The target is a STAS-like domain-containing protein from Enterobacteriaceae.

Target sequence: MIISVANDYSKTPFGRYNGDSPFSAERFREEVLIPAFTNNPNEQIIVDFSGVIVGLGSSFLEEVFGGLVRSNKVSISDINERLVIKSKLPIYEGRIRYFIEQAATARN

Starting minibinder: GPSVDDDIDGAAFKDEKGNIYAIVLVFGKIRVVKLNPKTKTIEFVSPEDVELFELTEEEFEKALELLNYRKEEIVKKIKSQ

Predicted structure:
Amino acid sequence: MIISVANDYSKTPFGRYNGDSPFSAERFREEVLIPAFTNNPNEQIIVDFSGVIVGLGSSFLEEVFGGLVRSNKVSISDINERLVIKSKLPIYEGRIRYFIEQAATARN
Amino acid sequence: GPSVDDDIDGAAFKDEKGNIYAIVLVFGKIRVVKLNPKTKTIEFVSPEDVELFELTEEEFEKALELLNYRKEEIVKKIKSQ
């Protein structure tokens, strides 16, 4: 399963919550990312940031991927084993994996 | 205060001339700041209708560093608006 953020969602995603922008992290997580995991069991889920024309900061990336962990709709093992990040900015994958790890270790 | 109020990390890009900008979200308010990595300063701007260009990894890292460095200034200015 390949998700093109630029083509399937937005070239300029922004913000954490639905009130922040029409193409928020919350909307991407709930409407695109979670359904991709649940509707395509045993598949790798590739999130491709190619064509996104802005450098995404912690607001968007943490809410999508840290929020994915916090949702409890996809197991940590599924996320770690099936999520694949593609980006022109190599820093993206390291930051995304960090947000997943931090959310997974949080108790509250 | 809530962690959302203190989270100013946003989206960054450059224009045709190489000027670096960030779109920041603080207190539910969206603002655009022009970043000057050489002087380590920021300036609030109204965005023009210009073509957006992707930052290199080095430019992006410097933009994030500057936003963090000026975090208190950005928060204070948005709060006063």
């Amino acid at each position: 399963m390949i998700i093109s953020v630029a083509n399937d969602y937005s070239k300029t995603p922004f913000g954490r919550y639905n009130g922040d922008s029409p193409f928020s992290a919350e909307r991407f997580r709930e409407e695109v990312l979670i359904p991709a995991f649940t509707n395509n069991p045993n598949e790798q889920i590739i999130v491709d940031f190619s064509g996104v024309i802005v450098g995404l900061g912690s607001s968007f990336l943490e809410e999508v991927f840290g929020g994915l962990v916090r949702s409890n709709k996809v197991s940590i093992s599924d996320i770690n084993e099936r999520l694949v990040i593609k980006s022109k900015l190599p820093i993206y994958e390291g930051r995304i994996r960090y947000f997943i790890e931090q959310a997974a270790t949080a108790r509250n | 205060g809530p962690s959302v109020d203190d989270d100013i990390d946003g989206a960054a890009f450059k224009d045709e001339k190489g000027n670096i900008y960030a779109i920041v979200l603080v207190f539910g308010k969206i603002r655009v700041v022009k970043l000057n990595p050489k002087t380590k300063t920021i300036e609030f701007v109204s965005p023009e209708d210009v073509e957006l260009f992707e930052l290199t990894e080095e430019e992006f890292e410097k933009a994030l560093e500057l936003l963090n460095y000026r975090k208190e200034e950005i928060v204070k200015k948005i709060k006063s608006q």

All structures and binding outcomes described here were computed, and none was measured.

## Variant 1: A12E and L25K

With A12E and L25K, the binder ranked worse than the starting design. In its first strand, Ala12 had formed a backbone hydrogen bond with target Gly55, and in its second, Leu25 had rested against target Phe14 and Asp20. The variant could not be placed reliably, and neither new charge could be blamed from this pair alone.

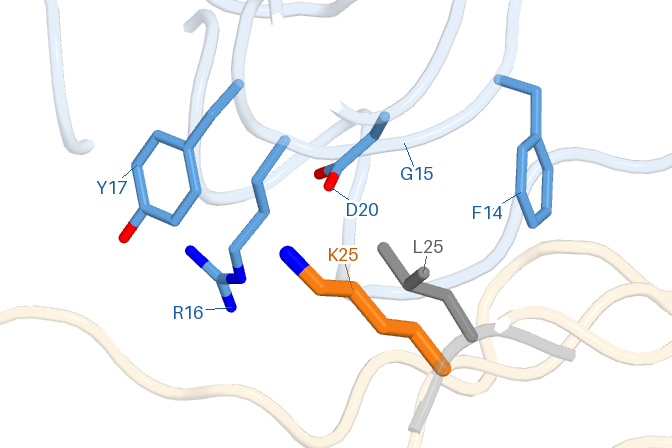
L25K overlaid on the earlier pose, with the old side chain gray, the new one orange and target residues, including Phe14 and Asp20, blue. Only one of the repeated predictions is pictured each time, with dashes for its possible hydrogen bonds; a bond that most other predictions lack is treated as absent in the text.

## Variant 2: E54K and F60R

E54K with F60R reduced predicted binding. The binder's loop residue Glu54 had only grazed the target, but Phe60, in the second helix, had nestled among target Gly55, Leu56, Leu89, Ile91 and Tyr92. Arginine plausibly suited that nonpolar patch poorly, though no dependable structure showed this.

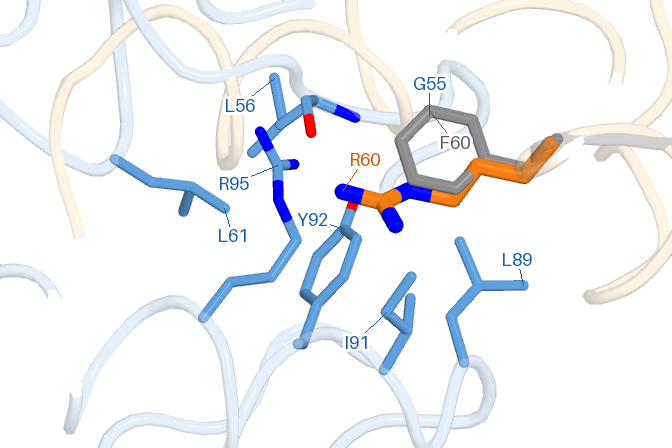
F60R overlaid on the earlier pose, near target Leu56, Leu89, Ile91 and Tyr92.

## Variant 3: L25K

L25K alone was expected to enhance affinity. The lysine gave up leucine's contact with target Phe14 but formed a salt bridge with target Asp20. That pairing apparently also outweighed the loss of a hydrogen bond from binder Glu57 to the backbone of target Ile91. This became the working design, and it pointed to A12E as the liability in variant 1.

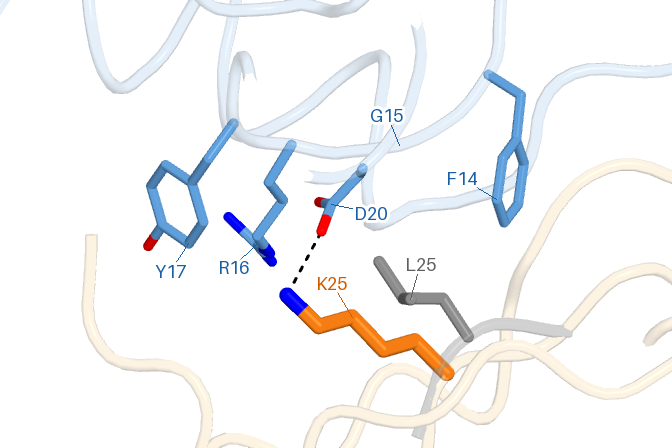
L25K beside target Phe14 and Asp20.

## Variant 4: A12T and F60R

The modelled interaction got much weaker with A12T and F60R. No trustworthy complex emerged. Threonine could in principle keep the backbone bond to target Gly55, so suspicion fell on the loss of binder Phe60, as in variant 2, although neither variant isolated it.

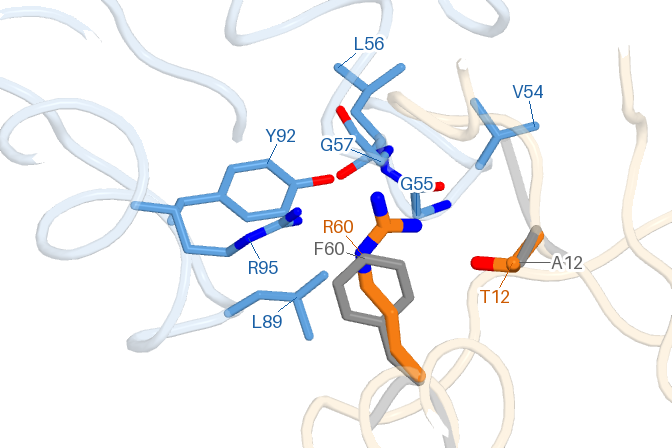
F60R and A12T superimposed on the earlier pose, near target Gly55, Leu56 and Tyr92.

## Variant 5: D9H

D9H greatly reduced predicted binding. In the working design, the loop residue Asp9 had hydrogen-bonded to target Ser58 and Ser59 and formed a salt bridge with target Arg95. Histidine is bulkier and lacks the negative charge, so it probably disrupted this network, although its own position was unresolved.

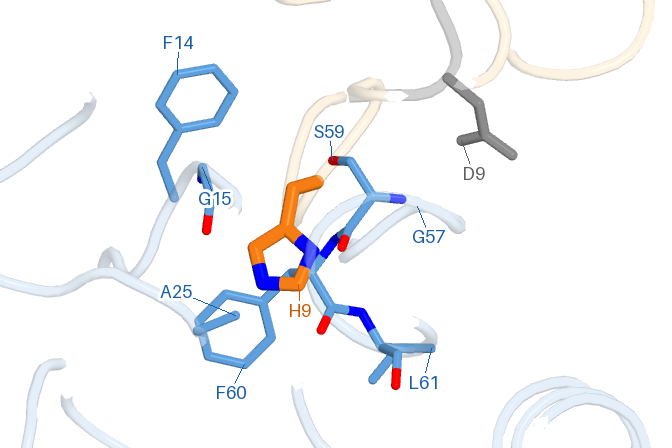
D9H overlaid on the earlier pose, near target Gly57 and Ser59.

## Variant 6: D7I

The D7I variant was predicted to bind more weakly. Asp7, in the binder's first helix, had paired with target Arg16 and touched target Ser59. The new arrangement was uncertain, but isoleucine offers neither charge nor side-chain hydrogen bonds, a likely drawback on this polar surface.

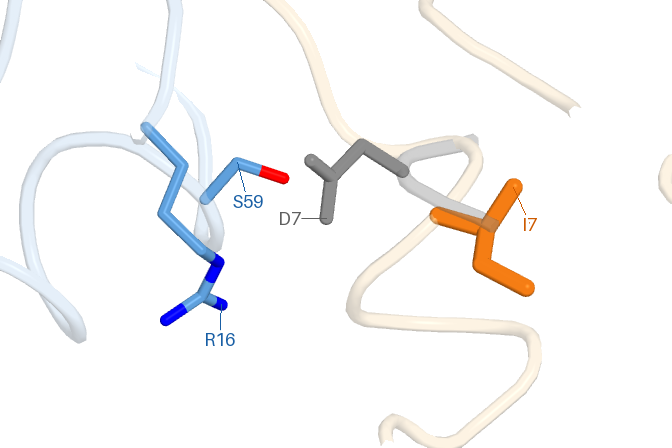
D7I beside target Arg16 and Ser59.

## Variant 7: V24Q and F60I

Combining V24Q with F60I ranked far worse, and the binding mode was left undefined. Binder Val24, in the second strand, had made no consistent target contact. Isoleucine kept position 60 hydrophobic but may have covered less than the phenyl ring, while glutamine may have unsettled the strand.

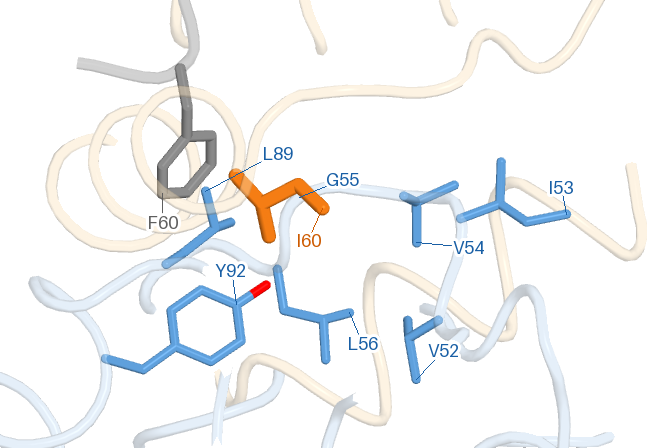
F60I laid over the earlier pose, near target Leu56, Leu89 and Tyr92.

## Variant 8: A12I and E57L

A12I and E57L together were expected to reduce affinity sharply. Binder Ala12 had bonded to target Gly55 through its backbone, and Glu57, in the second helix, had leaned on target Pro90. With no credible placement of the variant, the contacts did not explain the loss.

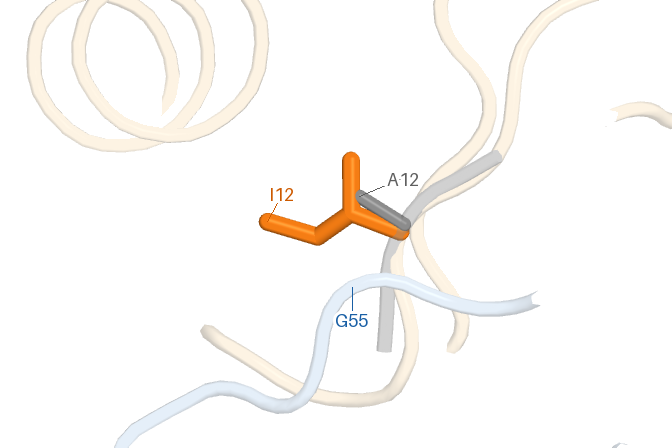
A12I overlaid on the earlier pose, beside target Gly55.

## Variant 9: L52E

L52E made the modelled interaction much weaker. Leu52, in a binder loop, had lain against target Ile53. Glutamate could not be located with confidence, but replacing a hydrophobic partner with a charge that prefers water was a plausible cause.

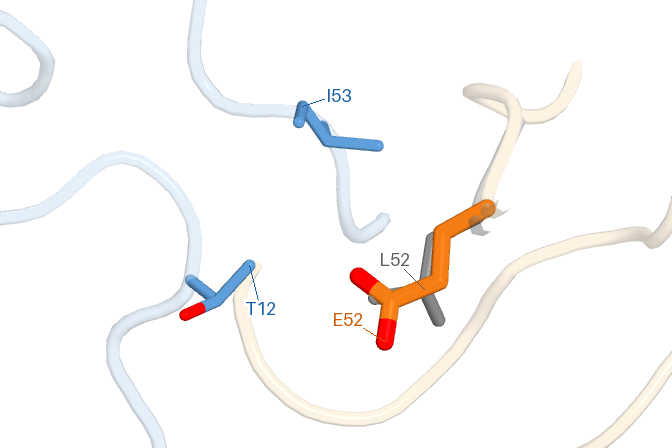
L52E superimposed on the earlier pose, near target Thr12 and Ile53.

## Variant 10: E61W

Predicted binding was reduced by E61W. Glu61, in the binder's second helix, had sat against target Ile91. Tryptophan might seem a good partner for isoleucine, but its bulk or the lost charge may have counted against it. The model was too uncertain to say which.

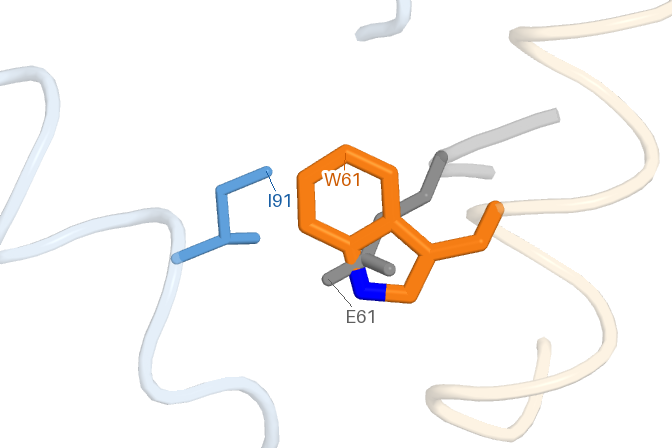
E61W beside target Ile91.

## Variant 11: V24Y and E61L

With V24Y and E61L, the binder was predicted to bind far more weakly, and it found no convincing orientation. A hydrophobic replacement facing target Ile91 again appeared in a poorer variant, although tyrosine at binder position 24 could also have disturbed the fold.

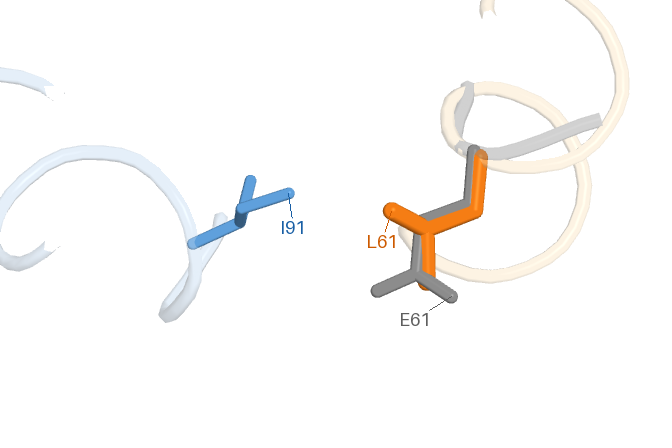
E61L beside target Ile91.

## Variant 12: I23K

I23K improved predicted binding. In the binder's second strand, lysine lay against target Phe14 as isoleucine had, while binder Asp7 lost its salt bridge with target Arg16. Lysine can offer an aromatic ring both a hydrocarbon chain and a positive charge, but the contacts did not establish why it helped. I23K joined the working design.

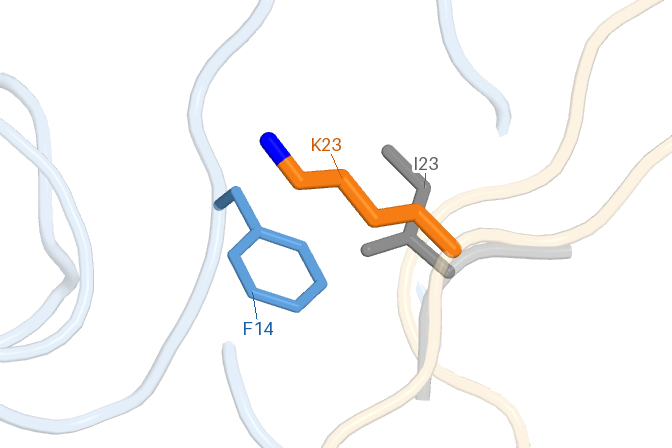
I23K beside target Phe14.

## Variant 13: F53M

F53M left predicted binding essentially unchanged. Both side chains at this loop position only brushed target Ile53, which may explain the tolerance. Binder Asp9 gained a backbone hydrogen bond with target Gly57 without evident benefit, and the mutation was not kept.

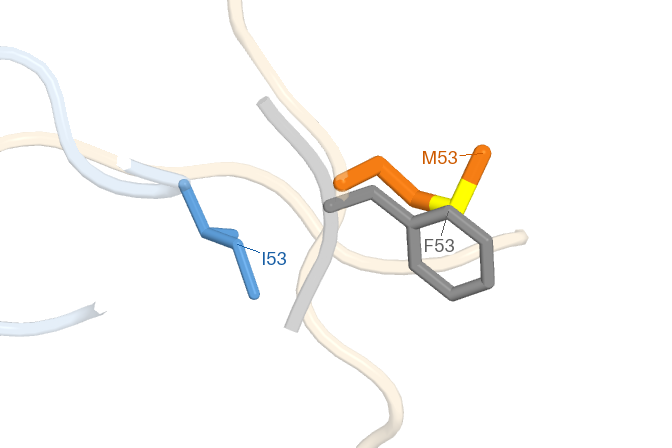
F53M beside target Ile53.

## Variant 14: D7L and F60E

The pair D7L and F60E ranked far worse, with no reliable complex. Binder Asp7 had been hydrogen-bonding to target Ser58, which a leucine side chain cannot do, and glutamate replaced the ring that had occupied the target's hydrophobic patch. Either mismatch could have contributed.

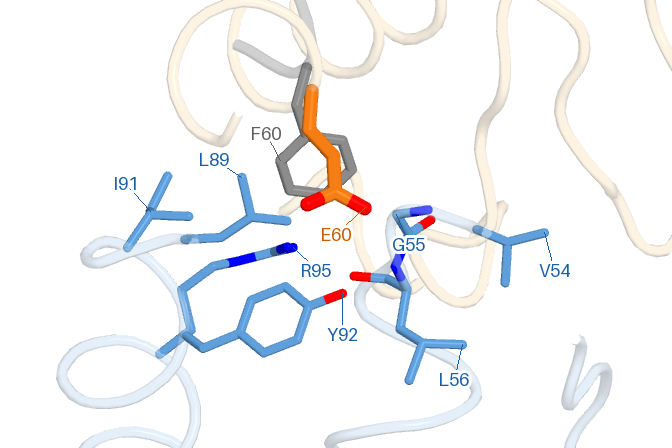
F60E overlaid on the earlier pose, near target Leu56, Leu89, Ile91 and Tyr92.

## Variant 15: D7V and E57Y

D7V with E57Y was expected to reduce affinity greatly. Valine removed the binder's polar group near target Ser58, and tyrosine added bulk where Glu57 had met target Pro90. The geometry remained doubtful, but every hydrophobic replacement of binder Asp7 had now accompanied a decline.

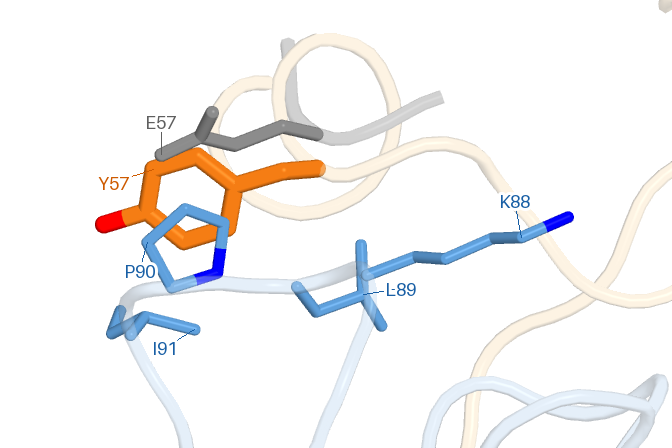
E57Y laid over the earlier pose, near target Lys88, Pro90 and Ile91.

## Variant 16: V24I and E57T

The modelled interaction got stronger with V24I and E57T. Binder Ile24 skimmed target Phe14, as valine by then did, and Thr57 preserved the contact with target Pro90. These unchanged contacts neither explained the gain nor singled out one mutation. Both were carried forward.

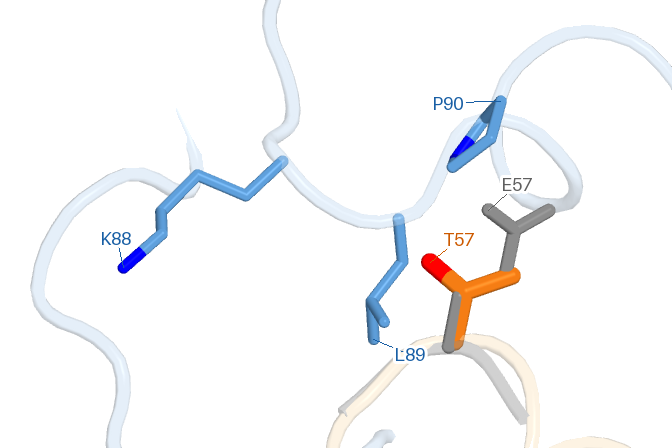
E57T near target Lys88, Leu89 and Pro90.

## Variant 17: A12M

The A12M variant was predicted to bind more tightly and became the working design. Methionine retained alanine's backbone hydrogen bond with target Gly55, and no new contact accounted for the improvement. The position evidently had room for a longer side chain, so size alone was unlikely to explain the earlier results there.

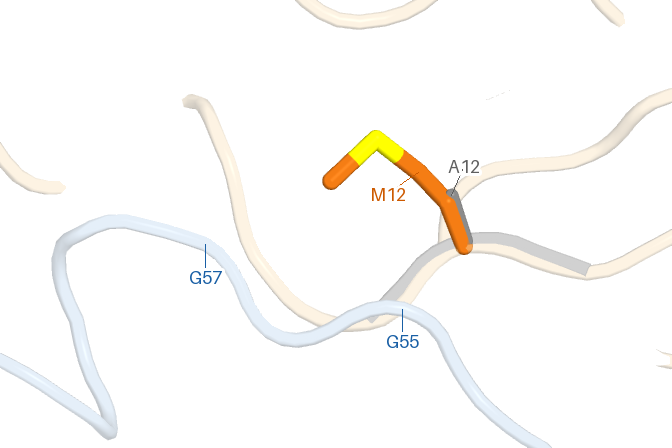
A12M beside target Gly55 and Gly57.

## Variant 18: K23Y and F60Y

Predicted binding fell steeply with K23Y and F60Y. Binder Tyr23 still touched target Phe14, which binder Ala11 now reached too. Tyr60 hydrogen-bonded to target Arg95 and the backbone of target Leu56, but lost the close packing against Leu56. The new bonds may not have repaid the cost of burying a hydroxyl, or losing the charge of binder Lys23 may have mattered.

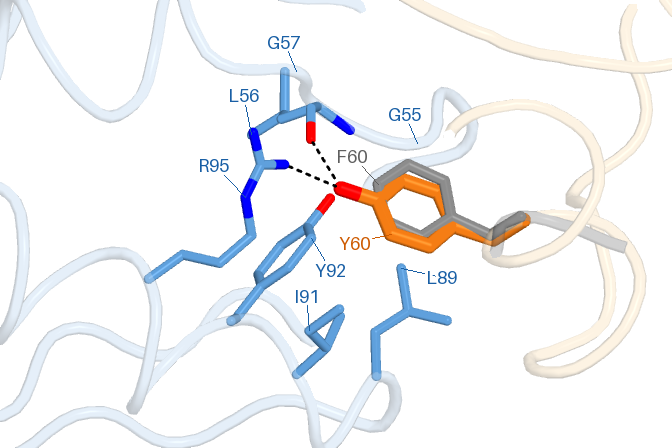
F60Y near target Leu56, Tyr92 and Arg95.

## Variant 19: A11L and L55A

A11L with L55A ranked far worse and gave no settled arrangement. Ala11, in the binder's first strand, had fitted against target Val54, while the loop residue Leu55 had made only glancing contact with target Ile53 and Leu89. Crowding at position 11 and lost support for the loop were both possible.

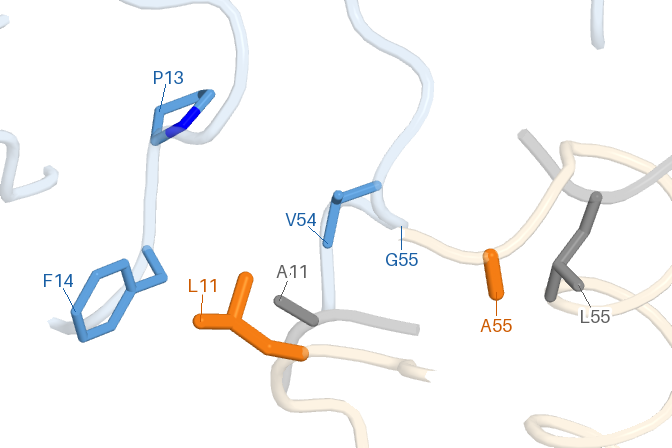
A11L and L55A overlaid on the earlier pose, near target Phe14 and Val54.

## The resulting design

The best design overall was variant 17, which carried A12M, I23K, V24I, L25K and E57T. It ranked far better than the start, and its interface was predicted with confidence.

Final sequence: GPSVDDDIDGAMFKDEKGNIYAKIKVFGKIRVVKLNPKTKTIEFVSPEDVELFELTTEEFEKALELLNYRKEEIVKKIKSQ

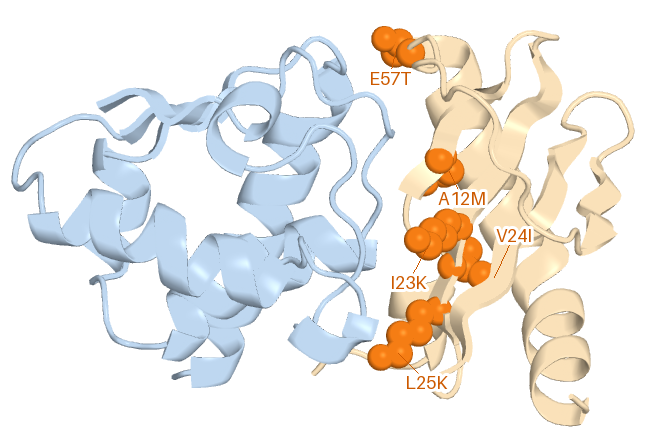
The whole final complex, with the target pale blue, the binder pale orange and the mutated side chains as orange spheres.

The predictions favored phenylalanine at binder position 60, against the target's hydrophobic patch around Leu56, Leu89, Ile91 and Tyr92. They also favored aspartates at positions 7 and 9, which in the final model paired with target Arg16 and Arg95. Binder Gly10 and Met12 supplied backbone bonds to target Gly57 and Gly55, while Ala11 and Phe13 covered target Val54. Lysines were preferred at position 23, beside target Phe14, and at 25, opposite target Asp20. Binder Ile24 and Thr57 were supported only as a pair.

The predictions argued against histidine at binder position 9, hydrophobic replacements at 7 or 61, and glutamate at 12 or 52. They also favored leaving binder Phe60 alone: every variant that replaced it ranked worse, although each carried a second mutation.